# Designing an antibody against a cupin barrel protein

Target, a Cupin 2 conserved barrel domain-containing protein from Anaerolineales: MTQTTLYPAWQEVIQYSDAGPNPQKIIETDNFRAVIVGLNAGQKIPSHPAPASTYHFFAGTGSIIVNGERFAVQAGTTVVVPDGATRSIEAETKLAFLGAQAAQINQ

Starting antibody, heavy and light variable domains: VH: QVQLQQSGAELMKPGASVKISCKATGYTFTDSYMAWVKQRPGHGLEWIGEIDPEDGETNYNEKFKGKATFTADTSSNTAYMQLSSLTSEDSAVYYCARGLEKHSFLDYWGQGTTLTVSS VL: DIQMTQTTSSLSASLGDRVTISCRASQDIWFFLNWYQQKPDGTVKLLIYYESILHSGVPSRFSGSGSGTDYSLTISNLEQEDIATYFCQQAISDPATFGGGTKLEIK

In silico complex, binder last:
């Protein structure tokens, strides 16, 4: 990492699109990545496995499904998802979150 | 098991319209989207768009709006793509392909339908 | 539109070789990267979806990796049946766009 980058407000970074999710990368290194994601109502992140991840929700309501178990999410919700678990995210209303994860699933 | 069977090759004149069919078997037709893909030599693959057979919702690549029209017939489990105002640039192989969700990977493809447009 | 670039348009390799095909997206596509195989007769099959998940029935010698904007398909222990053109595709944003393809030949 060659310099410190300040993102004063997630609202200044987030992008919503009717064409699909439009994640905004805030960092990507060999070991770590984080994105800010906006979903319009009814949009979703499809079910997929991924490294251990933390999701923090800034605004809206929806669900995160982890290994088939559904959890409600809203502003202020934090979800920690284990390495290799499948996860999907469904927006009920316009939904905003940060997703942070390891760069790859470990052995 | 999952199988997408497309209608046969078409030879058409400029200005005409053509309708290509894609019959689905081996799954519940209304549970998945049907996408259409164009392939011309030297131009690779182009996503034309998709239809949800359950409610008829369509989603077109802007490049193909006004050119392609999708329909689906749930009684025959058949998706259709109509191409209008044909030109030589419409000469291509066209594929139907199944997507489990909107904006999905395309897990099963039809065999392709060759369209030739010549005067 | 998100542009997908496969800089190698054709590639020759020997039976038994390990081959890597690269794909680059014009913006971050997260994990929404798929790989397809098109045989010389026109038959198209899904190989890998969401970056690294093998589709049912695909041999384990195929693998996918990458993140962000840079992705790879690896074929280990190359076999005669692997003669094909390989396409990447992003599926995060409409229109879902494909790379230009990489034609693999056995020398």
């Amino acid at each position: 990492m060659t310099q410190t980058t300040l993102y004063p407000a997630w609202q200044e970074v987030i992008q919503y699109s009717d064409a699909g999710p439009n994640p905004q990368k805030i960092i990507e290194t060999d070991n770590f990545r984080a994105v800010i994601v906006g979903l319009n109502a009814g949009q979703k992140i499809p079910s997929h496995p991924a490294p251990a991840s933390t999701y923090h929700f800034f605004a809206g309501t929806g669900s995160i499904i982890v290994n088939g178990e559904r959890f409600a999410v809203q502003a202020g919700t934090t979800v920690v998802v284990p390495d290799g678990a499948t996860r999907s995210i469904e927006a009920e209303t316009k939904l905003a979150f940060l997703g942070a994860q390891a760069a790859q699933i470990n052995q | 098991q999952v199988q997408l069977q497309q209608s046969g090759a078409e030879l058409m004149k400029p200005g005409a319209s053509v309708k290509i069919s894609c019959k689905a078997t081996g799954y519940t037709f209304t549970d998945s989207y049907m996408a259409w893909v164009k392939q011309r030599p030297g131009h690779g693959l182009e996503w034309i768009g998709e239809i949800d057979p359950e409610d008829g919702e369509t989603n077109y690549n802007e490049k193909f709006k006004g050119k392609a029209t999708f329909t689906a017939d749930t009684s025959s489990n058949t998706a259709y793509m109509q191409l209008s105002s044909l030109t030589s640039e419409d000469s291509a192989v066209y594929y139907c392909a199944r997507g489990l969700e909107k904006h999905s990977f395309l897990d099963y493809w039809g065999q392709g339908t060759t369209l030739t447009v010549s005067s | 539109d998100i542009q997908m670039t496969q800089t190698t348009s054709s590639l020759s390799a020997s039976l038994g070789d390990r081959v890597t095909i690269s794909c680059r997206a014009s913006q971050d596509i997260w994990f929404f990267l798929n790989w397809y195989q098109q045989k010389p007769d026109g038959t198209v099959k899904l190989l890998i979806y969401y970056e690294s998940i093998l589709h049912s029935g695909v041999p384990s010698r195929f693998s996918g990796s990458g993140s962000g904007t840079d992705y790879s398909l690896t074929i280990s222990n190359l076999e005669q049946e692997d003669i094909a053109t390989y396409f990447c595709q992003q599926a995060i944003s409409d229109p879902a766009t494909f790379g230009g393809g990489t034609k693999l030949e056995i020398k």

The site spans target strand residues such as Glu28, Arg33, Val35, Lys44, Ile45 and His48, and loops that include Ala19 to Pro23, Pro46 and Ser47. The starting antibody meets it mainly through the light chain, while heavy Glu101 forms a salt bridge with target Lys44.

All structures and binding outcomes here come from computation, not from measurement. Numbering is sequential along each chain. Each candidate is built on and compared with the baseline, the best design so far.

## Candidate 1

Is the light Tyr50→Ala/Ile92→Gln variant a weaker or stronger partner for the target?

Result: Much weaker, the prediction suggests. In the baseline, light Tyr50 rests on target Pro46, and light Ile92 on target Pro21 and Pro23. The candidate cannot be placed reliably. Proline rings offer nonpolar surface, so removing an aromatic ring and introducing a polar amide may both cost packing.

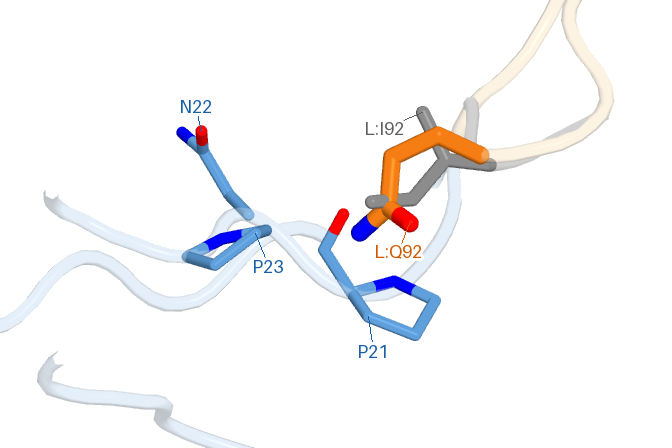
Light Ile92→Gln laid onto the baseline pose by target Pro21, Asn22 and Pro23, with the old side chain gray, the new one orange and target residues blue. Each close-up shows one of several predicted models, with close polar atoms joined by dashes; the text goes by what most predictions agree on, which may be fewer bonds.

## Candidate 2

What is the best estimate of whether light Trp30→Asp/Ile53→Met strengthens, weakens or preserves binding?

Result: Weakens it greatly, by this estimate. Light Trp30 lies against target Pro23, Arg33, Val35, Val37 and Ile45, and light Ile53 against target Pro49. No dependable binding arrangement emerges. A small, charged aspartate seems a poor substitute on tryptophan's largely hydrophobic patch, though the methionine may contribute.

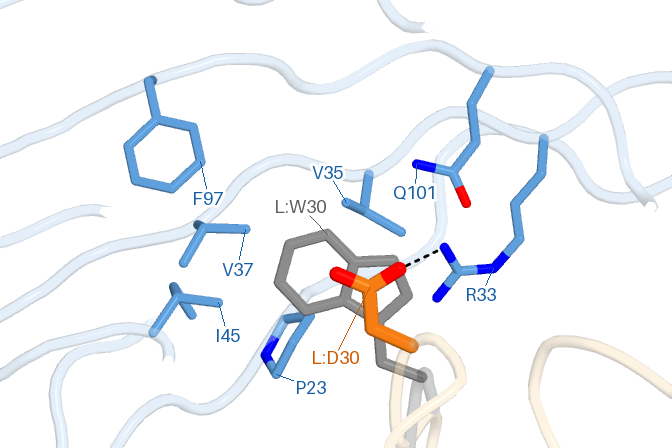
Light Trp30→Asp near target Pro23, Arg33, Val35, Val37 and Ile45.

## Candidate 3

Does heavy His103→Leu/light Ala91→Ser damage binding?

Result: It doesn't; predicted binding improves. Heavy His103 grazes target Ala19 and Gly20, and the leucine only brushes Ala19. Light position 91 makes no lasting target contact before or after, so the contacts do not explain the gain. Both mutations enter the baseline.

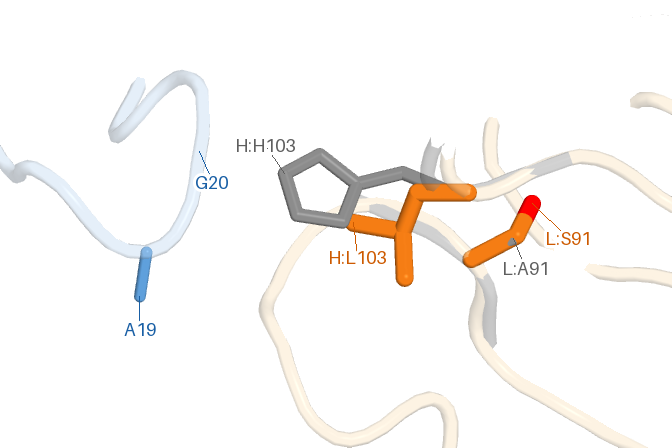
Heavy His103→Leu/light Ala91→Ser, with target Ala19 and Gly20.

## Candidate 4

Up, down or flat: binding after heavy Glu101→Tyr/light Ile53→Gln/light Ser93→Leu?

Result: Far down, as modelled. Heavy Glu101 packs against target Lys44 and Pro46 and pairs with the lysine's charge, which tyrosine cannot do. Light Ile53 sits on target Pro49, while light Ser93 skims target Ala19. The candidate's position is uncertain, so losing the salt bridge is only one possible cause.

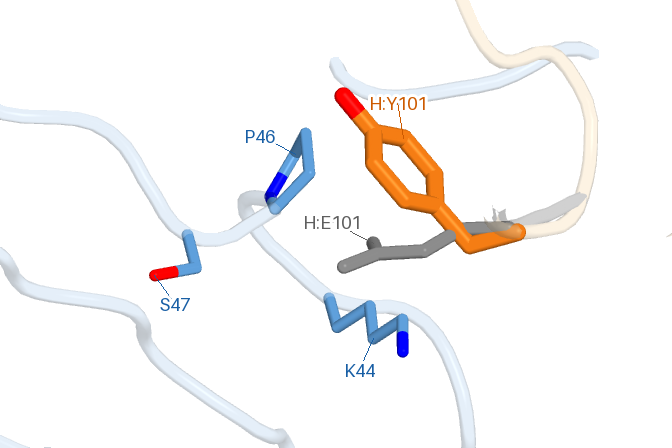
Heavy Glu101→Tyr laid onto the baseline pose by target Lys44, Pro46 and Ser47.

## Candidate 5

After heavy Leu103→His/light Ser52→Arg/light Ile53→Lys, does the antibody attach better than before?

Result: Yes, it is predicted to attach far better. Light Ser52 has no steady partner, whereas the arginine forms a salt bridge with target Glu28. Light Lys53 gives up isoleucine's contact with target Pro49. The restored heavy His103 brushes target Pro46, where leucine brushed Ala19.

The antibody also shifts. Light Gln27 gains hydrogen bonds to target Ser17 and the Pro21 backbone. Heavy Glu101 loses its salt bridge, and heavy Lys102 comes near the like-charged target Lys44. Light Trp30 leaves target Val37, and light Phe31 leaves target Ile45. The new polar contacts may outweigh these costs, but no mutation can be credited alone. This becomes the baseline.

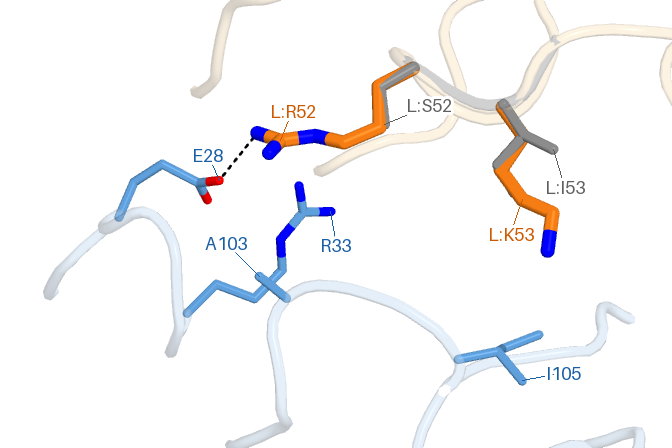
Light Ser52→Arg/Ile53→Lys near target Glu28 and Arg33, with the old binder laid onto the new pose.

## Candidate 6

Is light Asp28→Thr/Ser93→Gly a weaker or stronger partner?

Result: Stronger, the model suggests. Light Asp28 touches target Pro23 and hydrogen-bonds to the Lys25 backbone. Threonine instead bonds to target Asn22 through both backbone and side chain, and to the Pro23 backbone. Light Gly93 loses serine's bond to the target Ala19 backbone and only skims that loop.

Light Gln27 now packs against target Asn22, while light Arg52 loses its salt bridge and light Ser67 its contacts with target Lys25 and Glu28. A closer polar fit around target Asn22 plausibly compensates. Both mutations are carried forward.

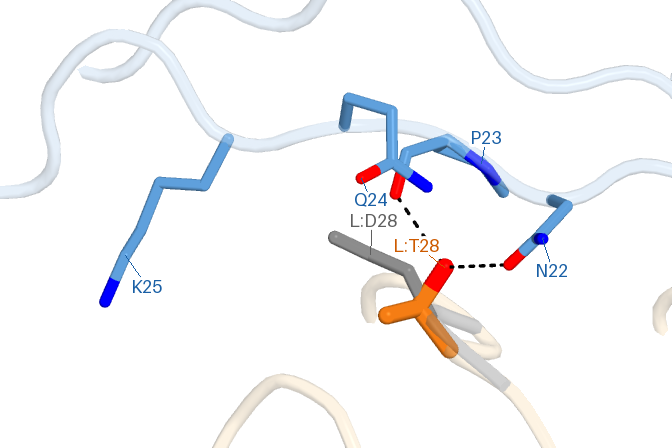
Light Asp28→Thr beside target Asn22, Pro23, Gln24 and Lys25.

## Candidate 7

Would light Phe32→Asp/Ile92→Leu strengthen, weaken or preserve binding?

Result: Weaken it sharply, by this estimate. Light Phe32 covers target Ile45, Pro46 and His48, and light Ile92 covers target Pro21 and Pro23. The model finds no convincing fit. Leucine stays hydrophobic, so replacing the aromatic ring with a charge looks the more disruptive change, though neither is tested alone.

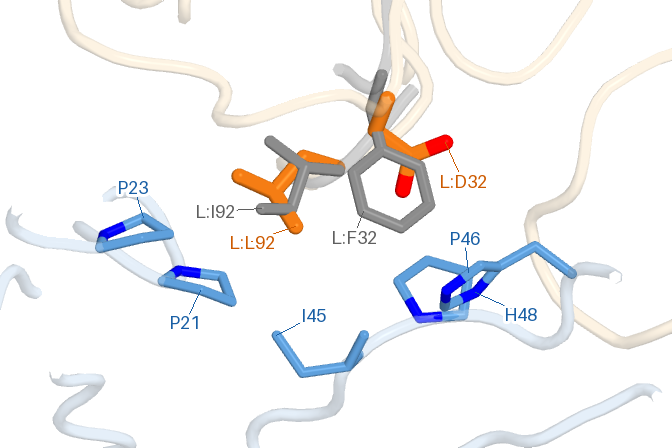
Light Phe32→Asp/Ile92→Leu with target Pro21, Pro23, Ile45, Pro46 and His48.

## Candidate 8

Does heavy Glu101→Pro/light Gly93→Pro damage binding?

Result: It does; predicted binding suffers badly. Heavy Glu101 now touches and hydrogen-bonds to target Ser47, and light Gly93 grazes target Ala19 to Pro21. The candidate has no trustworthy placement. Proline lacks glutamate's polar side chain and restricts the backbone, so it may distort either loop.

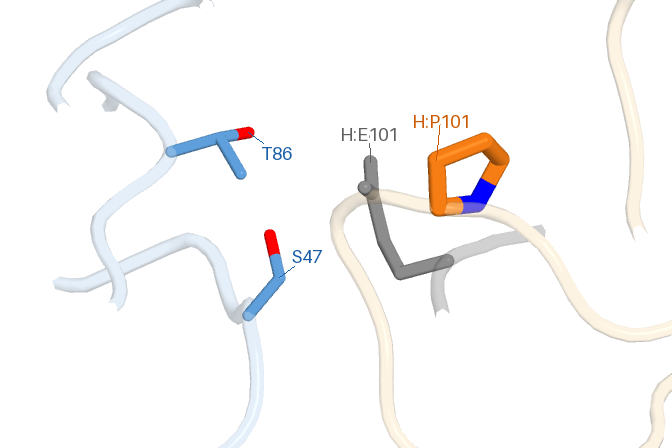
Heavy Glu101→Pro laid onto the baseline pose by target Ser47 and Thr86.

## Candidate 9

Up, down or flat: binding after light Phe31→His/Tyr50→Thr/Ile92→Leu?

Result: Steeply down, in the prediction. Light Phe31 and Tyr50 both lean on target His48. Light His31 instead hydrogen-bonds to target Glu28 and touches Arg33, while light Thr50 has no steady contact. Light Leu92 keeps isoleucine's proline contacts, and light Glu51 is no longer near the like-charged target Glu28. Lost aromatic packing around target His48 probably outweighs the electrostatic relief and new bond.

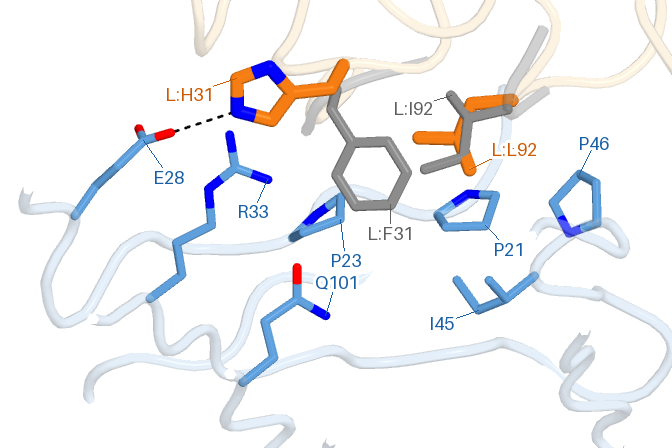
Light Phe31→His/Ile92→Leu with target Pro21, Pro23, Glu28 and Arg33.

## Candidate 10

After light Phe32→Val/Tyr50→Met, does the antibody attach better?

Result: No, it is expected to attach far less well. The original rings both meet target His48, and light Phe32 also reaches target Ile45 and Pro46. Their replacements leave the pose unresolved. Both are nonpolar, which suggests that this surface needs ring shape or size as well as hydrophobicity.

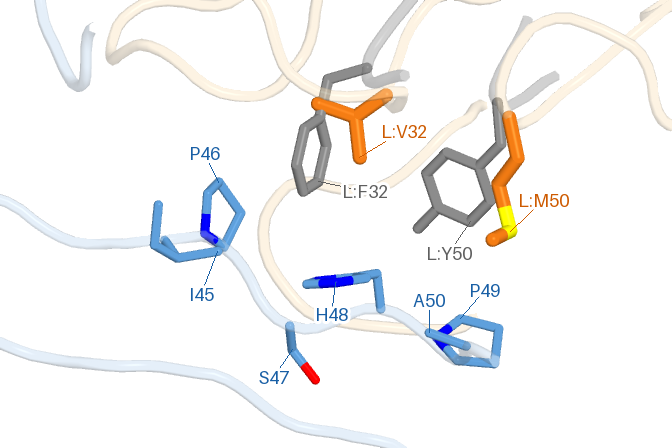
Light Phe32→Val/Tyr50→Met beside target Ile45, Pro46, His48 and Pro49.

## Candidate 11

Is heavy Lys102→Leu/light Glu51→Leu/light Ser91→Val a weaker or stronger partner?

Result: Weaker, the computation suggests. Heavy Lys102 lies near target Lys44, and light Glu51 near target Glu28. The leucines remove these like-charge pairings but offer little packing: heavy Leu102 brushes target Pro46 and Ser47, and light Leu51 has no steady partner. Light position 91 skims target Pro46 either way. The contacts leave the decline unexplained.

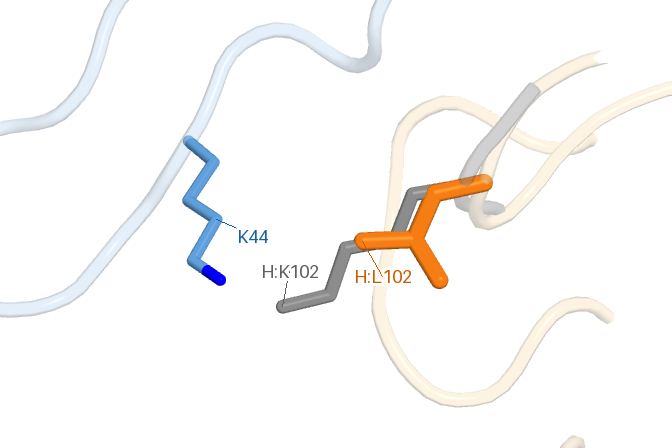
Heavy Lys102→Leu near target Lys44.

## Candidate 12

Would light Phe31→Tyr/Arg52→Lys/Ser91→Lys strengthen, weaken or preserve binding?

Result: Weaken it, by this estimate. Light Tyr31 keeps phenylalanine's contact with target His48, adds a hydrogen bond to it, and reaches target Arg33 and Gln101. Light Lys52 loses arginine's faint contacts with target Glu28 and Gln104, and light Lys91, like serine, just grazes target Pro46. Heavy Glu101 and His103 stop packing against target Ser47 and Pro46, respectively, which may outweigh the local gains.

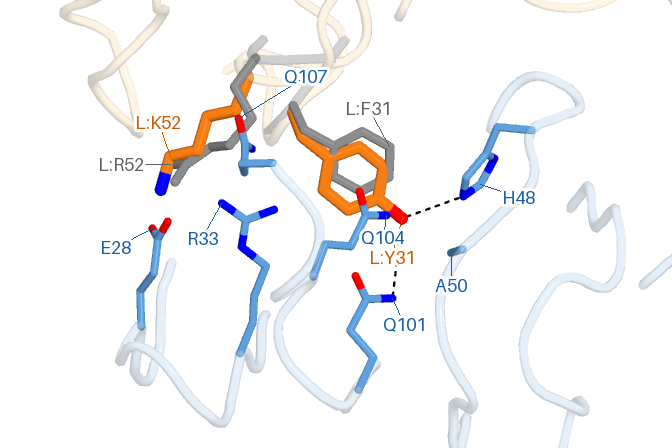
Light Phe31→Tyr/Arg52→Lys with target Glu28, Arg33, His48, Gln101 and Gln104.

## Candidate 13

Does heavy Glu101→Arg/light Thr28→Ile/light Ser91→Phe damage binding?

Result: It does; modelled binding suffers severely. Heavy Arg101 touches target Ser47 and Pro49 but lacks glutamate's hydrogen bond to Ser47. Light Ile28 loses threonine's bonds to target Asn22 and Pro23 and merely skims that stretch. Light Phe91 reaches target Pro46 as faintly as serine. The missing hydrogen bonds are a likely cause.

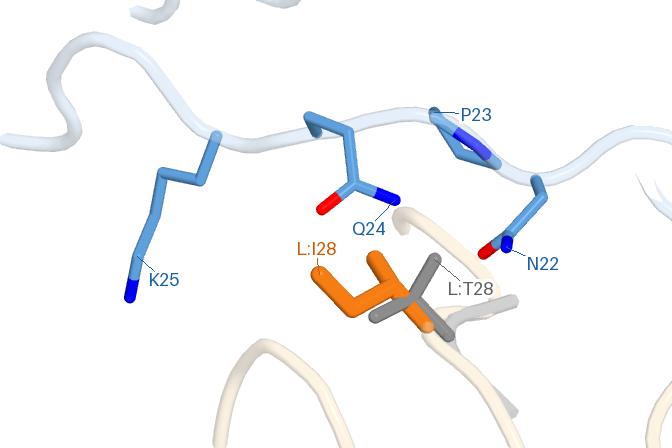
Light Thr28→Ile beside target Asn22, Pro23, Gln24 and Lys25.

## Candidate 14

Up, down or flat: binding after light Thr28→Leu/Trp30→Ile?

Result: Far down, as computed. Light Leu28 trades threonine's hydrogen bonds for packing against target Pro23 and Gln24. Light Ile30 keeps tryptophan's contacts with target Pro23 and Val35 and adds Lys25 and Arg33, but misses Ile45. Light Gln27 loses its hold on target Gly20 and Asn22, and heavy Glu101 its bond to target Ser47. The new packing apparently cannot replace the polar network and the large ring.

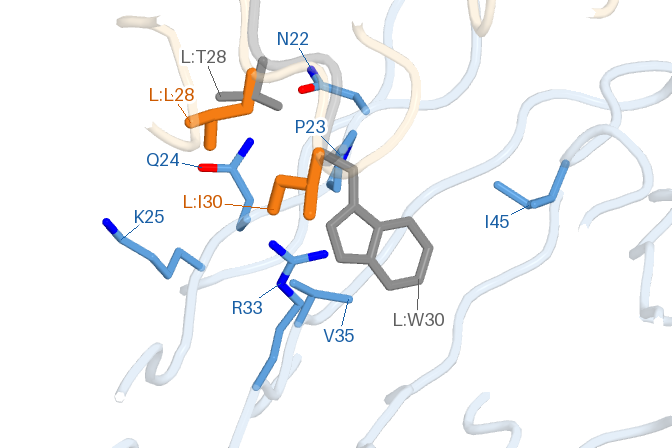
Light Thr28→Leu/Trp30→Ile with target Asn22, Pro23, Lys25, Arg33, Val35 and Ile45.

## Candidate 15

After light Thr28→Ser/Ser91→Asp/Ile92→Pro, does the antibody attach better?

Result: No, it is predicted to attach much less well. Light Ser28 retains threonine's bonds except the side-chain one to target Asn22. Light Pro92 keeps target Pro21 but exchanges Pro23 for Pro46, and light Asp91 still only brushes target Pro46. Light Asp94 gains a backbone bond with target Ala19. The altered fit around target Asn22 and Pro23 may be responsible, as may the added charge.

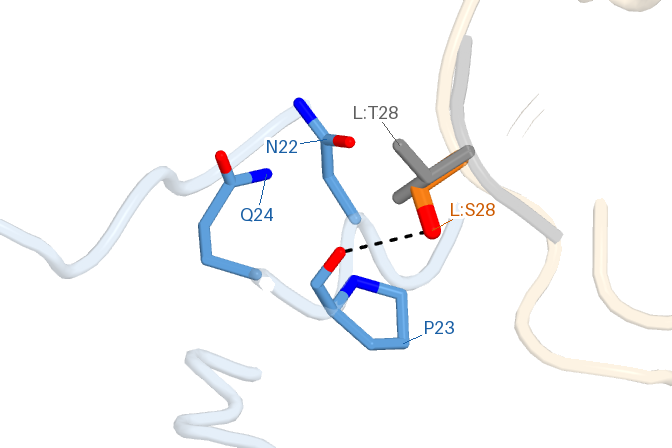
Light Thr28→Ser beside target Asn22, Pro23 and Gln24.

## Candidate 16

Is light Tyr50→His/Ser91→Val a weaker or stronger partner?

Result: Weaker, it appears from the model. Light His50 still meets target His48, and light Val91 grazes target Pro46 as serine does, but heavy His103 no longer packs on Pro46. Keeping a ring may explain why the decline is milder than with the other substitutions for light Tyr50, although the accompanying mutations differ.

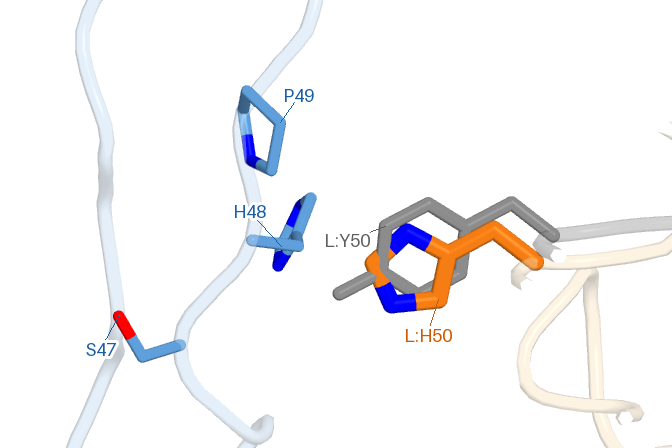
Light Tyr50→His beside target Ser47, His48 and Pro49.

## Candidate 17

Would light Gln27→Ser/Phe31→Arg/Ile92→Gln strengthen, weaken or preserve binding?

Result: Weaken it greatly, by this estimate. Light Gln27 bonds to target Ser17 and the Gly20 and Pro21 backbones, a span serine may be too short to cover. Light Phe31 rests on target His48 and light Ile92 on target Pro21 and Pro23, and polar replacements probably suit this packing poorly. No reliable complex emerges to separate these effects.

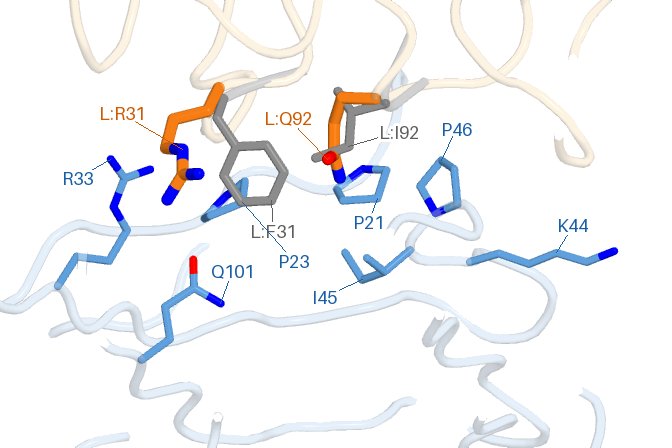
Light Phe31→Arg/Ile92→Gln laid onto the baseline pose by target Pro21, Pro23, Arg33 and Ile45.

## What the target wants

The best design is candidate 6: VH: QVQLQQSGAELMKPGASVKISCKATGYTFTDSYMAWVKQRPGHGLEWIGEIDPEDGETNYNEKFKGKATFTADTSSNTAYMQLSSLTSEDSAVYYCARGLEKHSFLDYWGQGTTLTVSS VL: DIQMTQTTSSLSASLGDRVTISCRASQTIWFFLNWYQQKPDGTVKLLIYYERKLHSGVPSRFSGSGSGTDYSLTISNLEQEDIATYFCQQSIGDPATFGGGTKLEIK

It differs from the start by light Asp28→Thr/Ser52→Arg/Ile53→Lys/Ala91→Ser/Ser93→Gly. Its interface is modelled with confidence, and it is predicted to bind far better than the starting antibody.

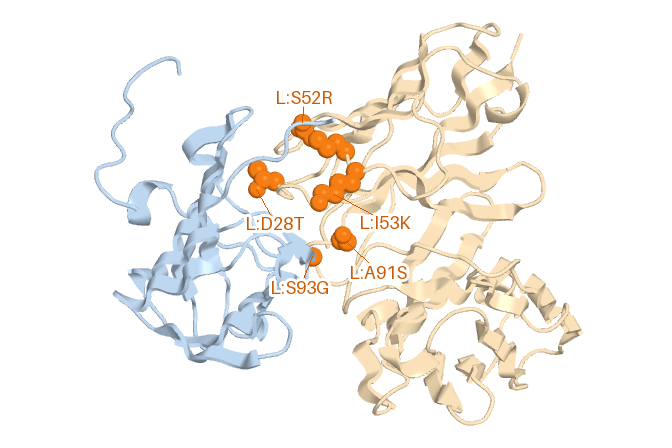
The whole final complex, with the target pale blue, the binder pale orange and side chains that differ from the start as orange spheres.

Because mutations always come in groups, preferences at single positions are inferences. The predictions favor aromatic packing: light Trp30 on target Pro23, Val35 and Ile45, light Phe32 on target Ile45, Pro46 and His48, and light Phe31 and Tyr50 on target His48. Light Ile92 supplies a branched nonpolar side chain for target Pro21 and Pro23.

They also favor hydrogen bonding, from light Gln27 and Thr28 to the target loop between Ser17 and Pro23, and from heavy Glu101 to target Ser47. Light Arg52 and Lys53 arrive with the largest predicted gain, though neither keeps a firm target contact. Small residues seem preferable at light 91 and 93.

The predictions argue against shrinking or charging the aromatic positions, making light 28 hydrophobic, or giving up heavy Glu101. They also caution against judging contacts one at a time, since a candidate can add a hydrogen bond or remove a like-charge pairing and still be predicted to bind less well.